Designing a nanobody against Caenorhabditis major sperm protein

The target, major sperm protein from Caenorhabditis: MEKSEDGVKTVPLQQTVSDSQLSERADVDLSVDPEEALFPPVGAGKSDHMVVNYTKFRLALKAKCSNNGVFRVDPVFQIIEPNKCKNVTISRSPGGVIKKNDKVLLMYAPCDEKMTDVKAFFKELDLKSKDGQKYVKIPIGVESGQKKVNLDR

The starting nanobody: QVQLQESGGGLVQPGGSLRLSCAASGRTGTLYTASWFRQAPGKEREFVAVAKWSTGITFYADSVQGRFTVSRDDAKNTVYLQMNSLKPEDTAVYYCAIKFLYDGGRRLTYWGQGTQVTVSA

A model of the two together, with the target as the first chain:
Amino acid sequence: MEKSEDGVKTVPLQQTVSDSQLSERADVDLSVDPEEALFPPVGAGKSDHMVVNYTKFRLALKAKCSNNGVFRVDPVFQIIEPNKCKNVTISRSPGGVIKKNDKVLLMYAPCDEKMTDVKAFFKELDLKSKDGQKYVKIPIGVESGQKKVNLDR
Amino acid sequence: QVQLQESGGGLVQPGGSLRLSCAASGRTGTLYTASWFRQAPGKEREFVAVAKWSTGITFYADSVQGRFTVSRDDAKNTVYLQMNSLKPEDTAVYYCAIKFLYDGGRRLTYWGQGTQVTVSA
């Protein structure tokens, strides 16, 4: 299968390569839509994100949250097959305060077709080396990106 | 605020072609990413194609590569999926998702409601 070069069509996802660059090319290897988790200024809420695996590899995923007291991520562990998508839900507790650097990291690594216990997989991987783990970041913020400055004036 | 309207689905014979359209209306921004997904009965939604206009990068699922092409018409705020050499395996509800870039750097994704494509003799 060839690519036809217009920037619109057939640039195959990294089919040739660059496994060492997977994390630096998160929008190429994985996409997350929406890219940010936005919540109202106060109150509980949920933010659903579709994660797409553009690679030819089976990927194990682990969600890490910078603020576990306020946010939960579901599921924490999952597998995404090549060219498939999966949902990740970020939930905010009712009394939680959003901090400026709050975020979720989706760590990912290739895994064998026989691997089924993602939690154990990441425990082993975490013990060996963090250099083998790549991630995509989901910043957490307040809905209405433009502050309601009108209210102050 | 933004509504996406998909169209162009229908019944087609194997080997045929369809062009799906995804027209955006409302407070649209600059087109940043356009994606197509599909879901067959009893299966999980799967990726079909994505075009990221900011980088010129496009990706296609292996099962559609060489047969499907994403494009757009900026004047109409419309994204297309040209589907050629259709196979029964392509039967699904097809969804578009468009991410817009707005002033201030915010990116917002909107989804269409889906359009049915059926490929059968």

The site lies mostly on the target's strands, where Met50, Val52, Tyr54 and Cys85 offer a largely nonpolar surface, Asp33 and Glu35 supply negative charge, and Lys84 and Lys86 supply positive charge. The nanobody meets it with its framework and its CDR2 and CDR3 loops. Numbering is sequential along each chain, with no antibody scheme applied.

Every structure and every effect on binding here is computed, not measured. Each round makes substitutions in the baseline, the best nanobody so far.

Q: In CDR3, Lys99 forms salt bridges with target Asp33 and Glu35. How does Lys99→Leu change affinity?

A: It is predicted to lower it. The variant cannot be placed reliably on the target, probably because leucine offers no charge to the two carboxylates. Lys99 stays.

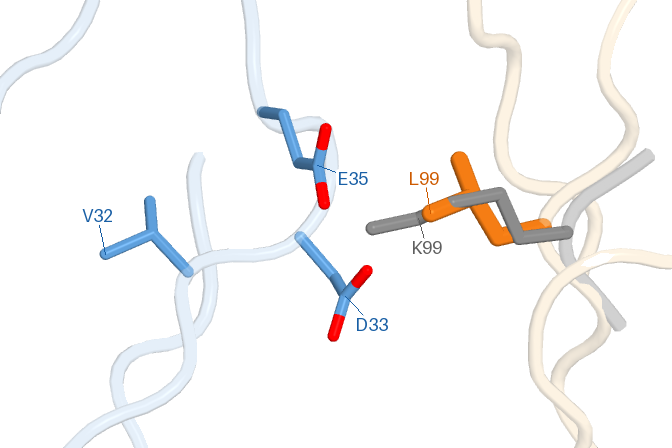
Lys99→Leu, with the old side chain gray, the new one orange, and target Val32, Asp33 and Glu35 blue. Each close-up shows one of several predicted models, with close polar atoms joined by dashes; the text goes by what most predictions agree on, which may be fewer bonds.

Q: Trp53 in CDR2 has no steady contact with the target. Where does Trp53→Tyr belong: stronger binder, weaker binder, or no change?

A: Stronger binder, by prediction, and it becomes the baseline. Tyrosine finds no steady partner either, so direct contacts do not explain the gain. The pose shifts, and the smaller ring may help indirectly.

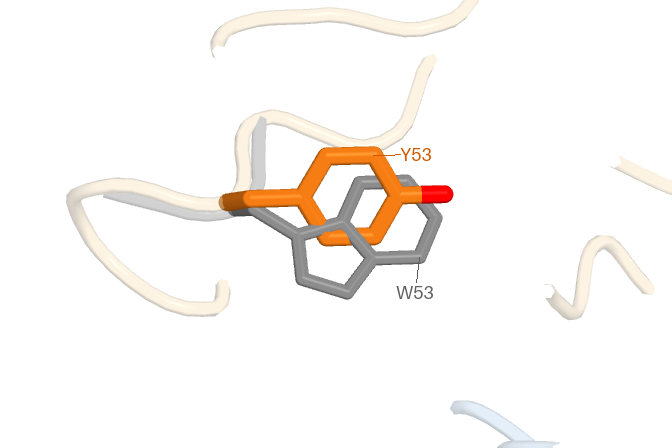
Trp53→Tyr, with no target residue near enough to draw.

Q: In CDR2, Val50 rests against target Tyr54 and Thr58 has no lasting contact. In CDR3, Thr109 hydrogen-bonds to target Asp33. Does Val50→Ile/Thr58→Met/Thr109→Gly enhance affinity over the baseline?

A: No, predicted affinity is diminished, and the binding position becomes uncertain. Glycine lacks the hydroxyl that target Asp33 can pair with, a plausible cost, but the three effects cannot be separated.

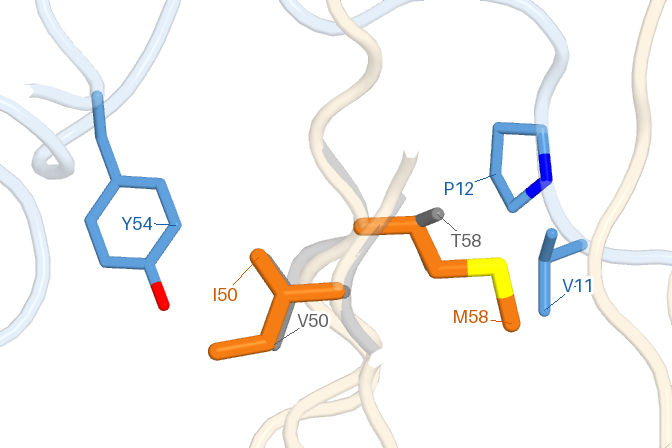
Val50→Ile/Thr58→Met with target Val11, Pro12 and Tyr54.

Q: In CDR2, Thr55 has no regular partner and Ile57 grazes target Arg25. Lys99 now pairs with target Glu35 alone. How does Thr55→Arg/Ile57→Leu/Lys99→Arg change affinity?

A: It is expected to lower it. No dependable complex emerges. Arginine preserves the charge at position 99, so its different shape, or either CDR2 substitution, may be responsible.

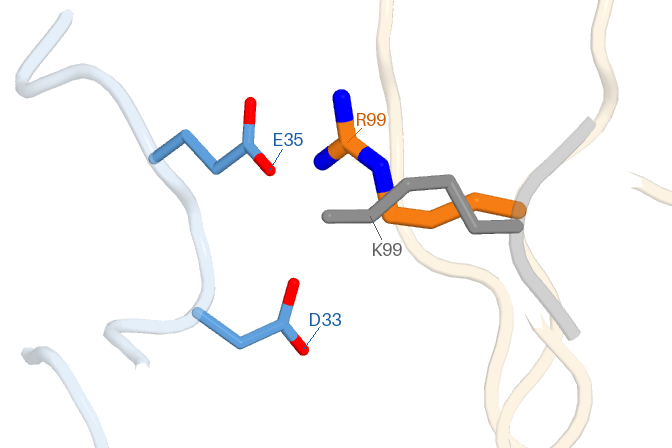
Lys99→Arg with target Asp33 and Glu35.

Q: Phe59 in CDR2 lies against target Tyr54, while Ile57 brushes target Arg25 and Thr55 holds nothing steadily. Is Thr55→Leu/Ile57→Leu/Phe59→Pro a stronger binder, a weaker one, or no different?

A: A weaker one, as modelled, with no clear placement. Proline removes the aromatic ring and constrains the backbone, which could disturb this edge of the interface, though the leucines may contribute.

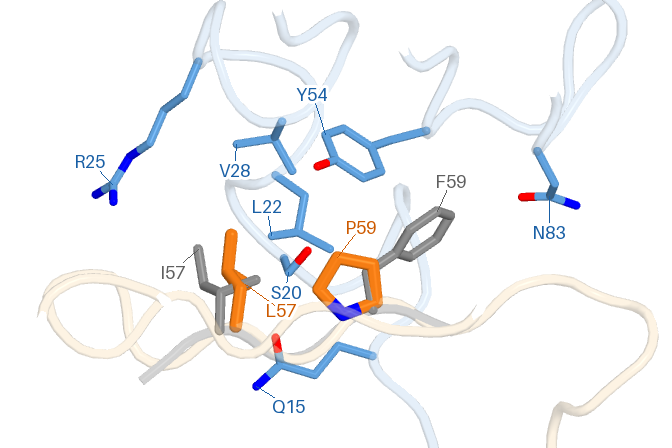
Ile57→Leu/Phe59→Pro with target residues including Arg25, Val28 and Tyr54.

Q: Thr58 makes no persistent target contact. Does Thr58→Arg alone enhance affinity?

A: No, computed affinity is diminished, and the pose is unreliable. No lost contact accounts for this. A long, positive side chain may be hard to accommodate here.

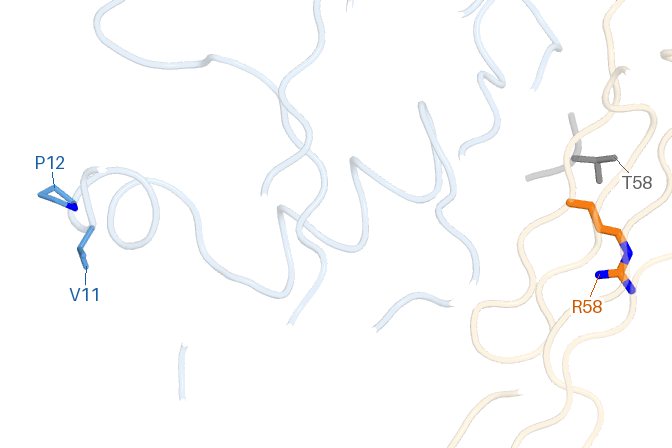
Thr58→Arg with target Val11 and Pro12.

Q: At that same unengaged threonine, how does Thr58→Tyr change affinity?

A: It is predicted to leave it about unchanged, so the baseline keeps Thr58. The pose moves, but tyrosine gains no steady contact. Since a large ring is tolerated, size alone seems unlikely to explain the arginine result.

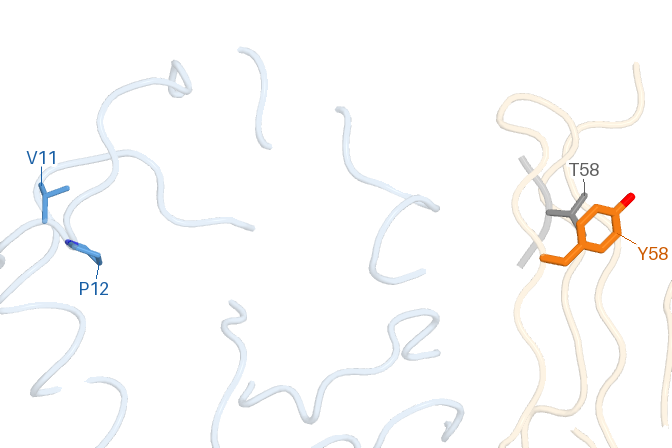
Thr58→Tyr with target Val11 and Pro12.

Q: Thr109 sits against target Asp33 and hydrogen-bonds to it. Which bin fits Thr109→Arg: stronger binder, weaker binder, or no change?

A: Weaker binder, the prediction says, and its contacts cannot be trusted. Arginine might seem a natural partner for aspartate, but it is probably too long for a spot where a short hydroxyl side chain already reaches.

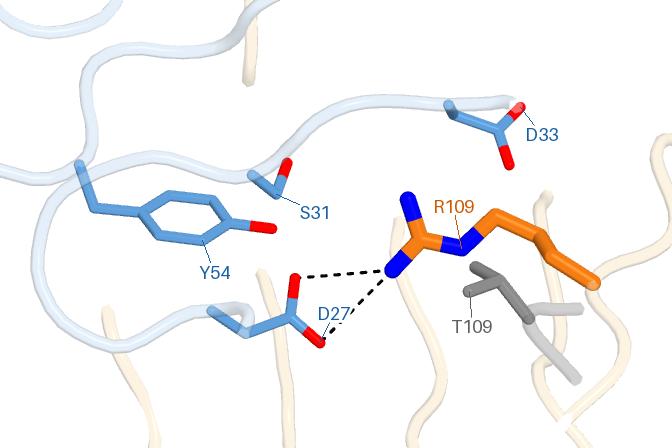
Thr109→Arg with target Asp27, Ser31, Asp33 and Tyr54.

Q: Thr55 has no stable partner on the target. Does Thr55→Glu show enhanced affinity over the baseline?

A: No, modelled affinity is diminished. Although target Arg25 is in the vicinity, no convincing pose appears to support a salt bridge. The contacts leave this loss unexplained.

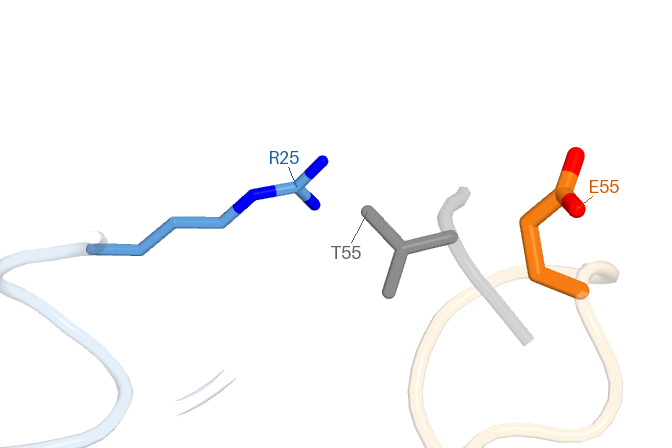
Thr55→Glu with target Arg25.

Q: Arg107 in CDR3 forms a salt bridge with target Glu35, Thr109 bonds to target Asp33, and Thr58 is unengaged. How does Thr58→Val/Arg107→Leu/Thr109→Asn change affinity?

A: It is predicted to lower it, leaving the arrangement of the complex in doubt. Removing one partner of the acidic patch while altering another is a likely cause, though no substitution is isolated.

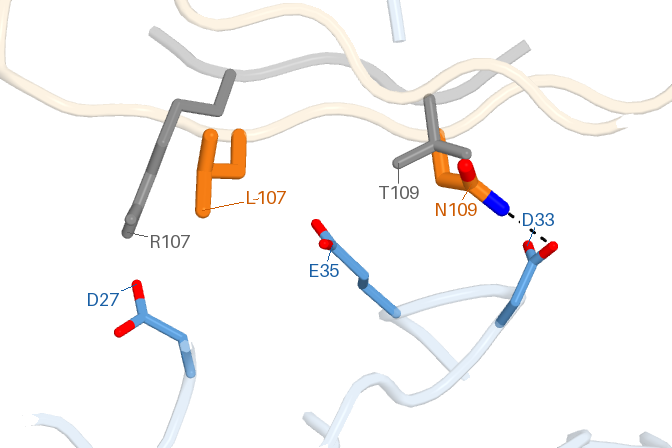
Arg107→Leu/Thr109→Asn with target Asp27, Asp33 and Glu35.

Q: With no steady contact at Thr55, does Thr55→Arg count as a stronger binder, a weaker binder, or no change?

A: A weaker binder in the prediction, without a well-defined pose. Both charges now fare worse here, which suggests that the small, neutral threonine matters to the loop's shape.

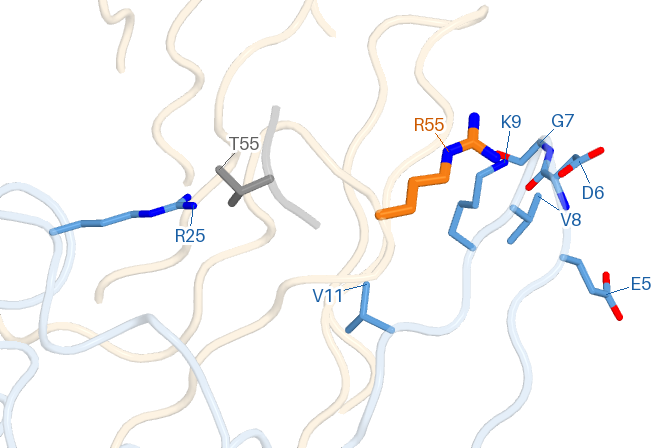
Thr55→Arg with target residues including Glu5, Asp6 and Arg25.

Q: Lys99 pairs with target Glu35, Ile57 skims target Arg25, and Thr55 lacks a regular contact. Does Thr55→Gln/Ile57→Trp/Lys99→Asn enhance affinity?

A: No, predicted affinity is greatly diminished, and no credible placement results. Asparagine gives up the salt bridge and tryptophan may crowd CDR2, but each substitution's share of the loss is unknown.

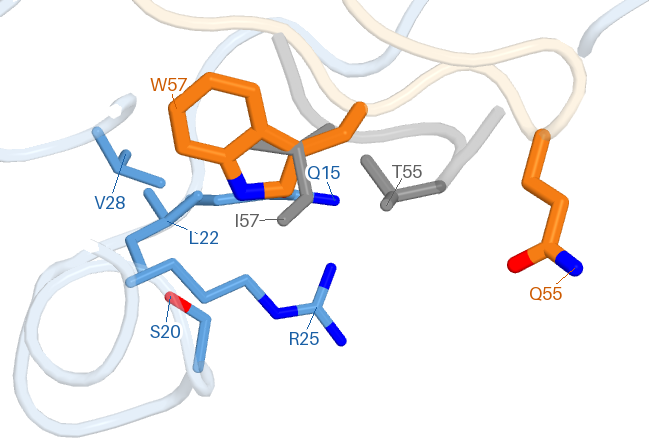
Thr55→Gln/Ile57→Trp with target residues including Leu22, Arg25 and Val28.

Q: Phe59 leans on target Tyr54. How does Phe59→Glu change affinity?

A: It is expected to lower it. The new contacts are uncertain, but a carboxylate is probably a poor replacement for a nonpolar surface beside the target's ring.

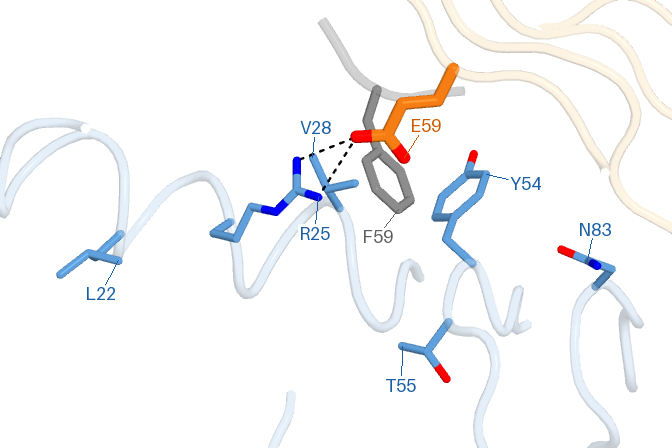
Phe59→Glu with target residues including Arg25, Val28 and Tyr54.

Q: Arg107 pairs with target Glu35. Where does Arg107→Gly fall: stronger binder, weaker binder, or no change?

A: Weaker binder, as computed, with an unsettled pose. Glycine removes the salt bridge and may also loosen CDR3.

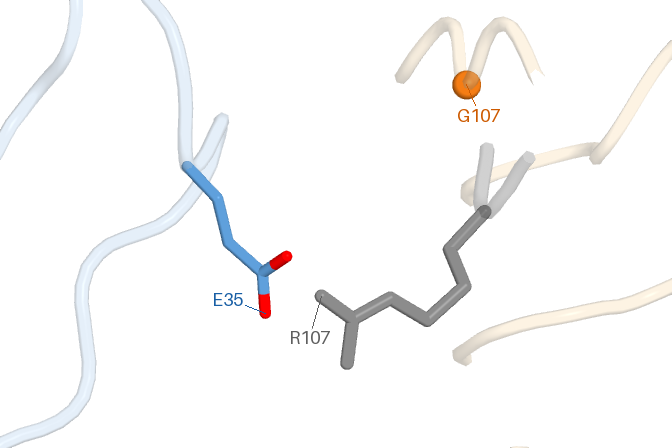
Arg107→Gly with target Glu35.

Q: Ile57 only just reaches target Arg25, Thr58 has no lasting partner, and Lys99 bridges to target Glu35. Does Ile57→Lys/Thr58→Pro/Lys99→Asn enhance affinity?

A: No, predicted affinity is diminished, and the complex is poorly defined. Losing the charge at position 99 fits the earlier leucine result, though either CDR2 substitution could also hurt. The baseline still carries only Trp53→Tyr.

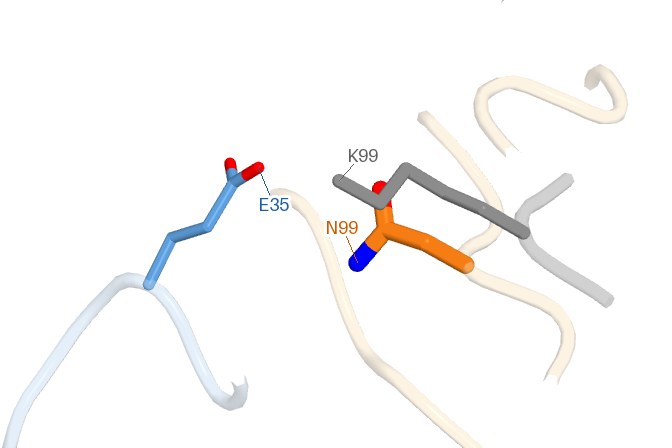
Lys99→Asn with target Glu35.

Q: Phe59 presses its ring against target Tyr54. How does Phe59→Leu change affinity?

A: It is predicted to raise it greatly, and this variant becomes the baseline. Leucine keeps the contact with target Tyr54 as the pose shifts. A smaller, branched nonpolar side chain may let the surfaces fit together better.

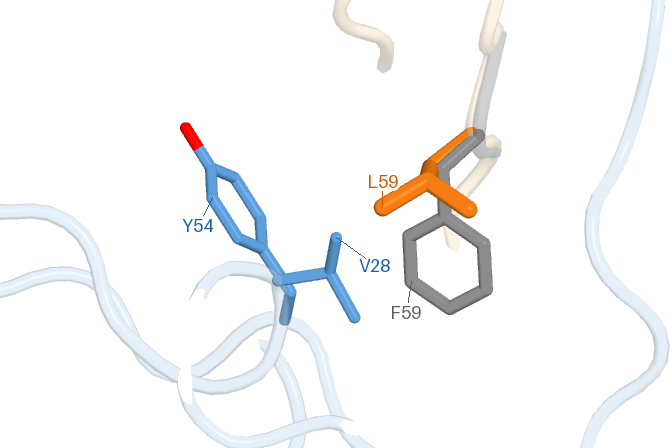
Phe59→Leu with target Val28 and Tyr54.

Q: Leu59 now touches target Tyr54. Is Leu59→Ala a stronger binder, a weaker one, or no different?

A: A far weaker one, by prediction. The pose moves and alanine has no steady target contact, probably because its methyl group is too short to reach. The baseline keeps leucine.

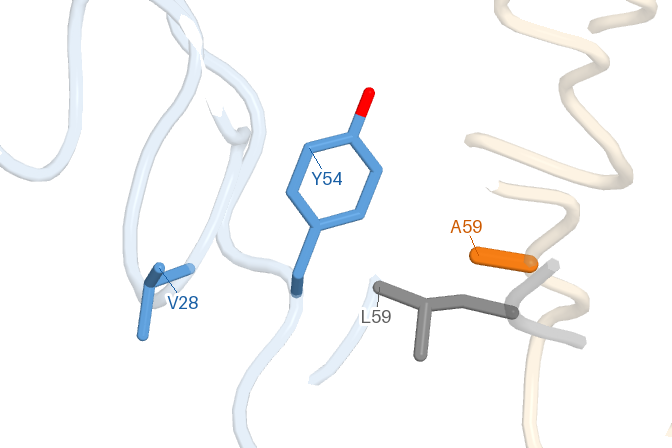
Leu59→Ala with target Val28 and Tyr54.

Q: Val50 and Leu59 both lie against target Tyr54, and Arg107 pairs with target Glu35. Does Val50→Glu/Leu59→Tyr/Arg107→Lys enhance affinity over the baseline?

A: Yes, predicted affinity is enhanced, and all three are kept. In a shifted pose, Glu50 forms a salt bridge with target Arg25, Tyr59 rests against that same arginine, and Lys107 maintains the bridge to target Glu35. Glu50 comes close to the like charge of target Asp27, but the nanobody's Lys52 gains a salt bridge to that aspartate, which may offset the repulsion. In the framework, Phe47 loses contact with target Val52, and Ala61 with target Asn83. The new charge pairs plausibly outweigh these losses, though no single substitution can take the credit.

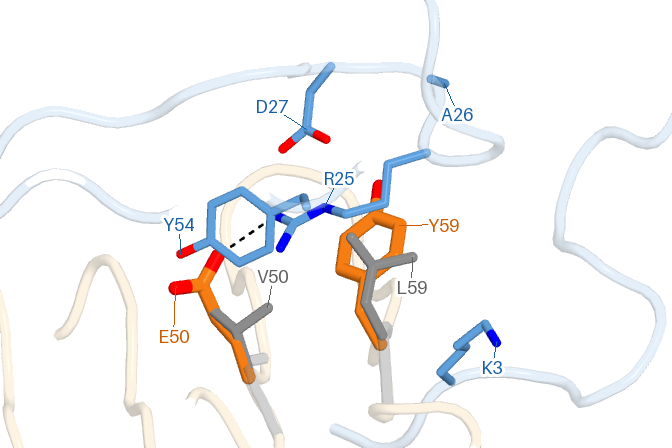
Val50→Glu/Leu59→Tyr with target residues including Arg25, Asp27 and Tyr54.

The best design overall carries Val50→Glu/Trp53→Tyr/Phe59→Tyr/Arg107→Lys. Its interface is modelled with confidence, and it is predicted to bind far better than the start.

Its sequence: QVQLQESGGGLVQPGGSLRLSCAASGRTGTLYTASWFRQAPGKEREFVAEAKYSTGITYYADSVQGRFTVSRDDAKNTVYLQMNSLKPEDTAVYYCAIKFLYDGGRKLTYWGQGTQVTVSA

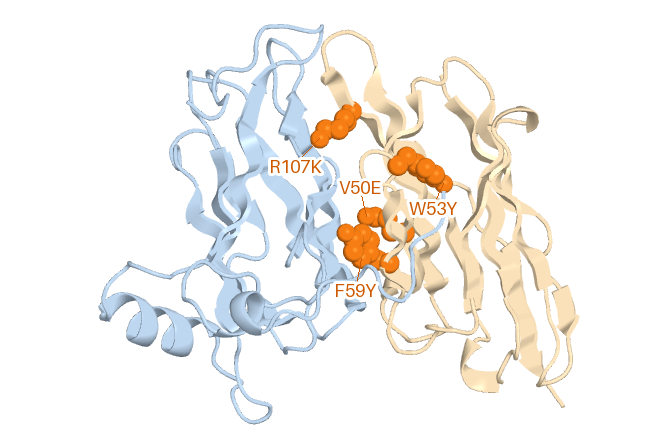
The final complex, with the target pale blue, the nanobody pale orange, and side chains that differ from the start as orange spheres.

The predictions favor a nonpolar core surrounded by matched charges. Framework Phe37, Phe47 and Trp111 together cover target Met50, Val52, Tyr54 and Cys85. The nanobody's Glu44 and Glu46 pair with target Lys86 and Lys84, and its Arg45 and Phe47 form backbone hydrogen bonds with target Cys85 and Asn83. No round varies these positions, so their importance is inferred from the structure.

In CDR3, the predictions favor Lys99 and a positive residue at 107 facing target Glu35, with the short hydroxyl of Thr109 at target Asp33. In CDR2, they favor Tyr53 and a substantial, uncharged side chain at 59: leucine against target Tyr54, or tyrosine against target Arg25 when the nanobody's Glu50 and Lys52 also engage that loop. They disfavor removing the charge at 99 or 107, alanine or glutamate at 59, arginine at 58 or 109, and either charge at 55, even though that position makes no steady contact.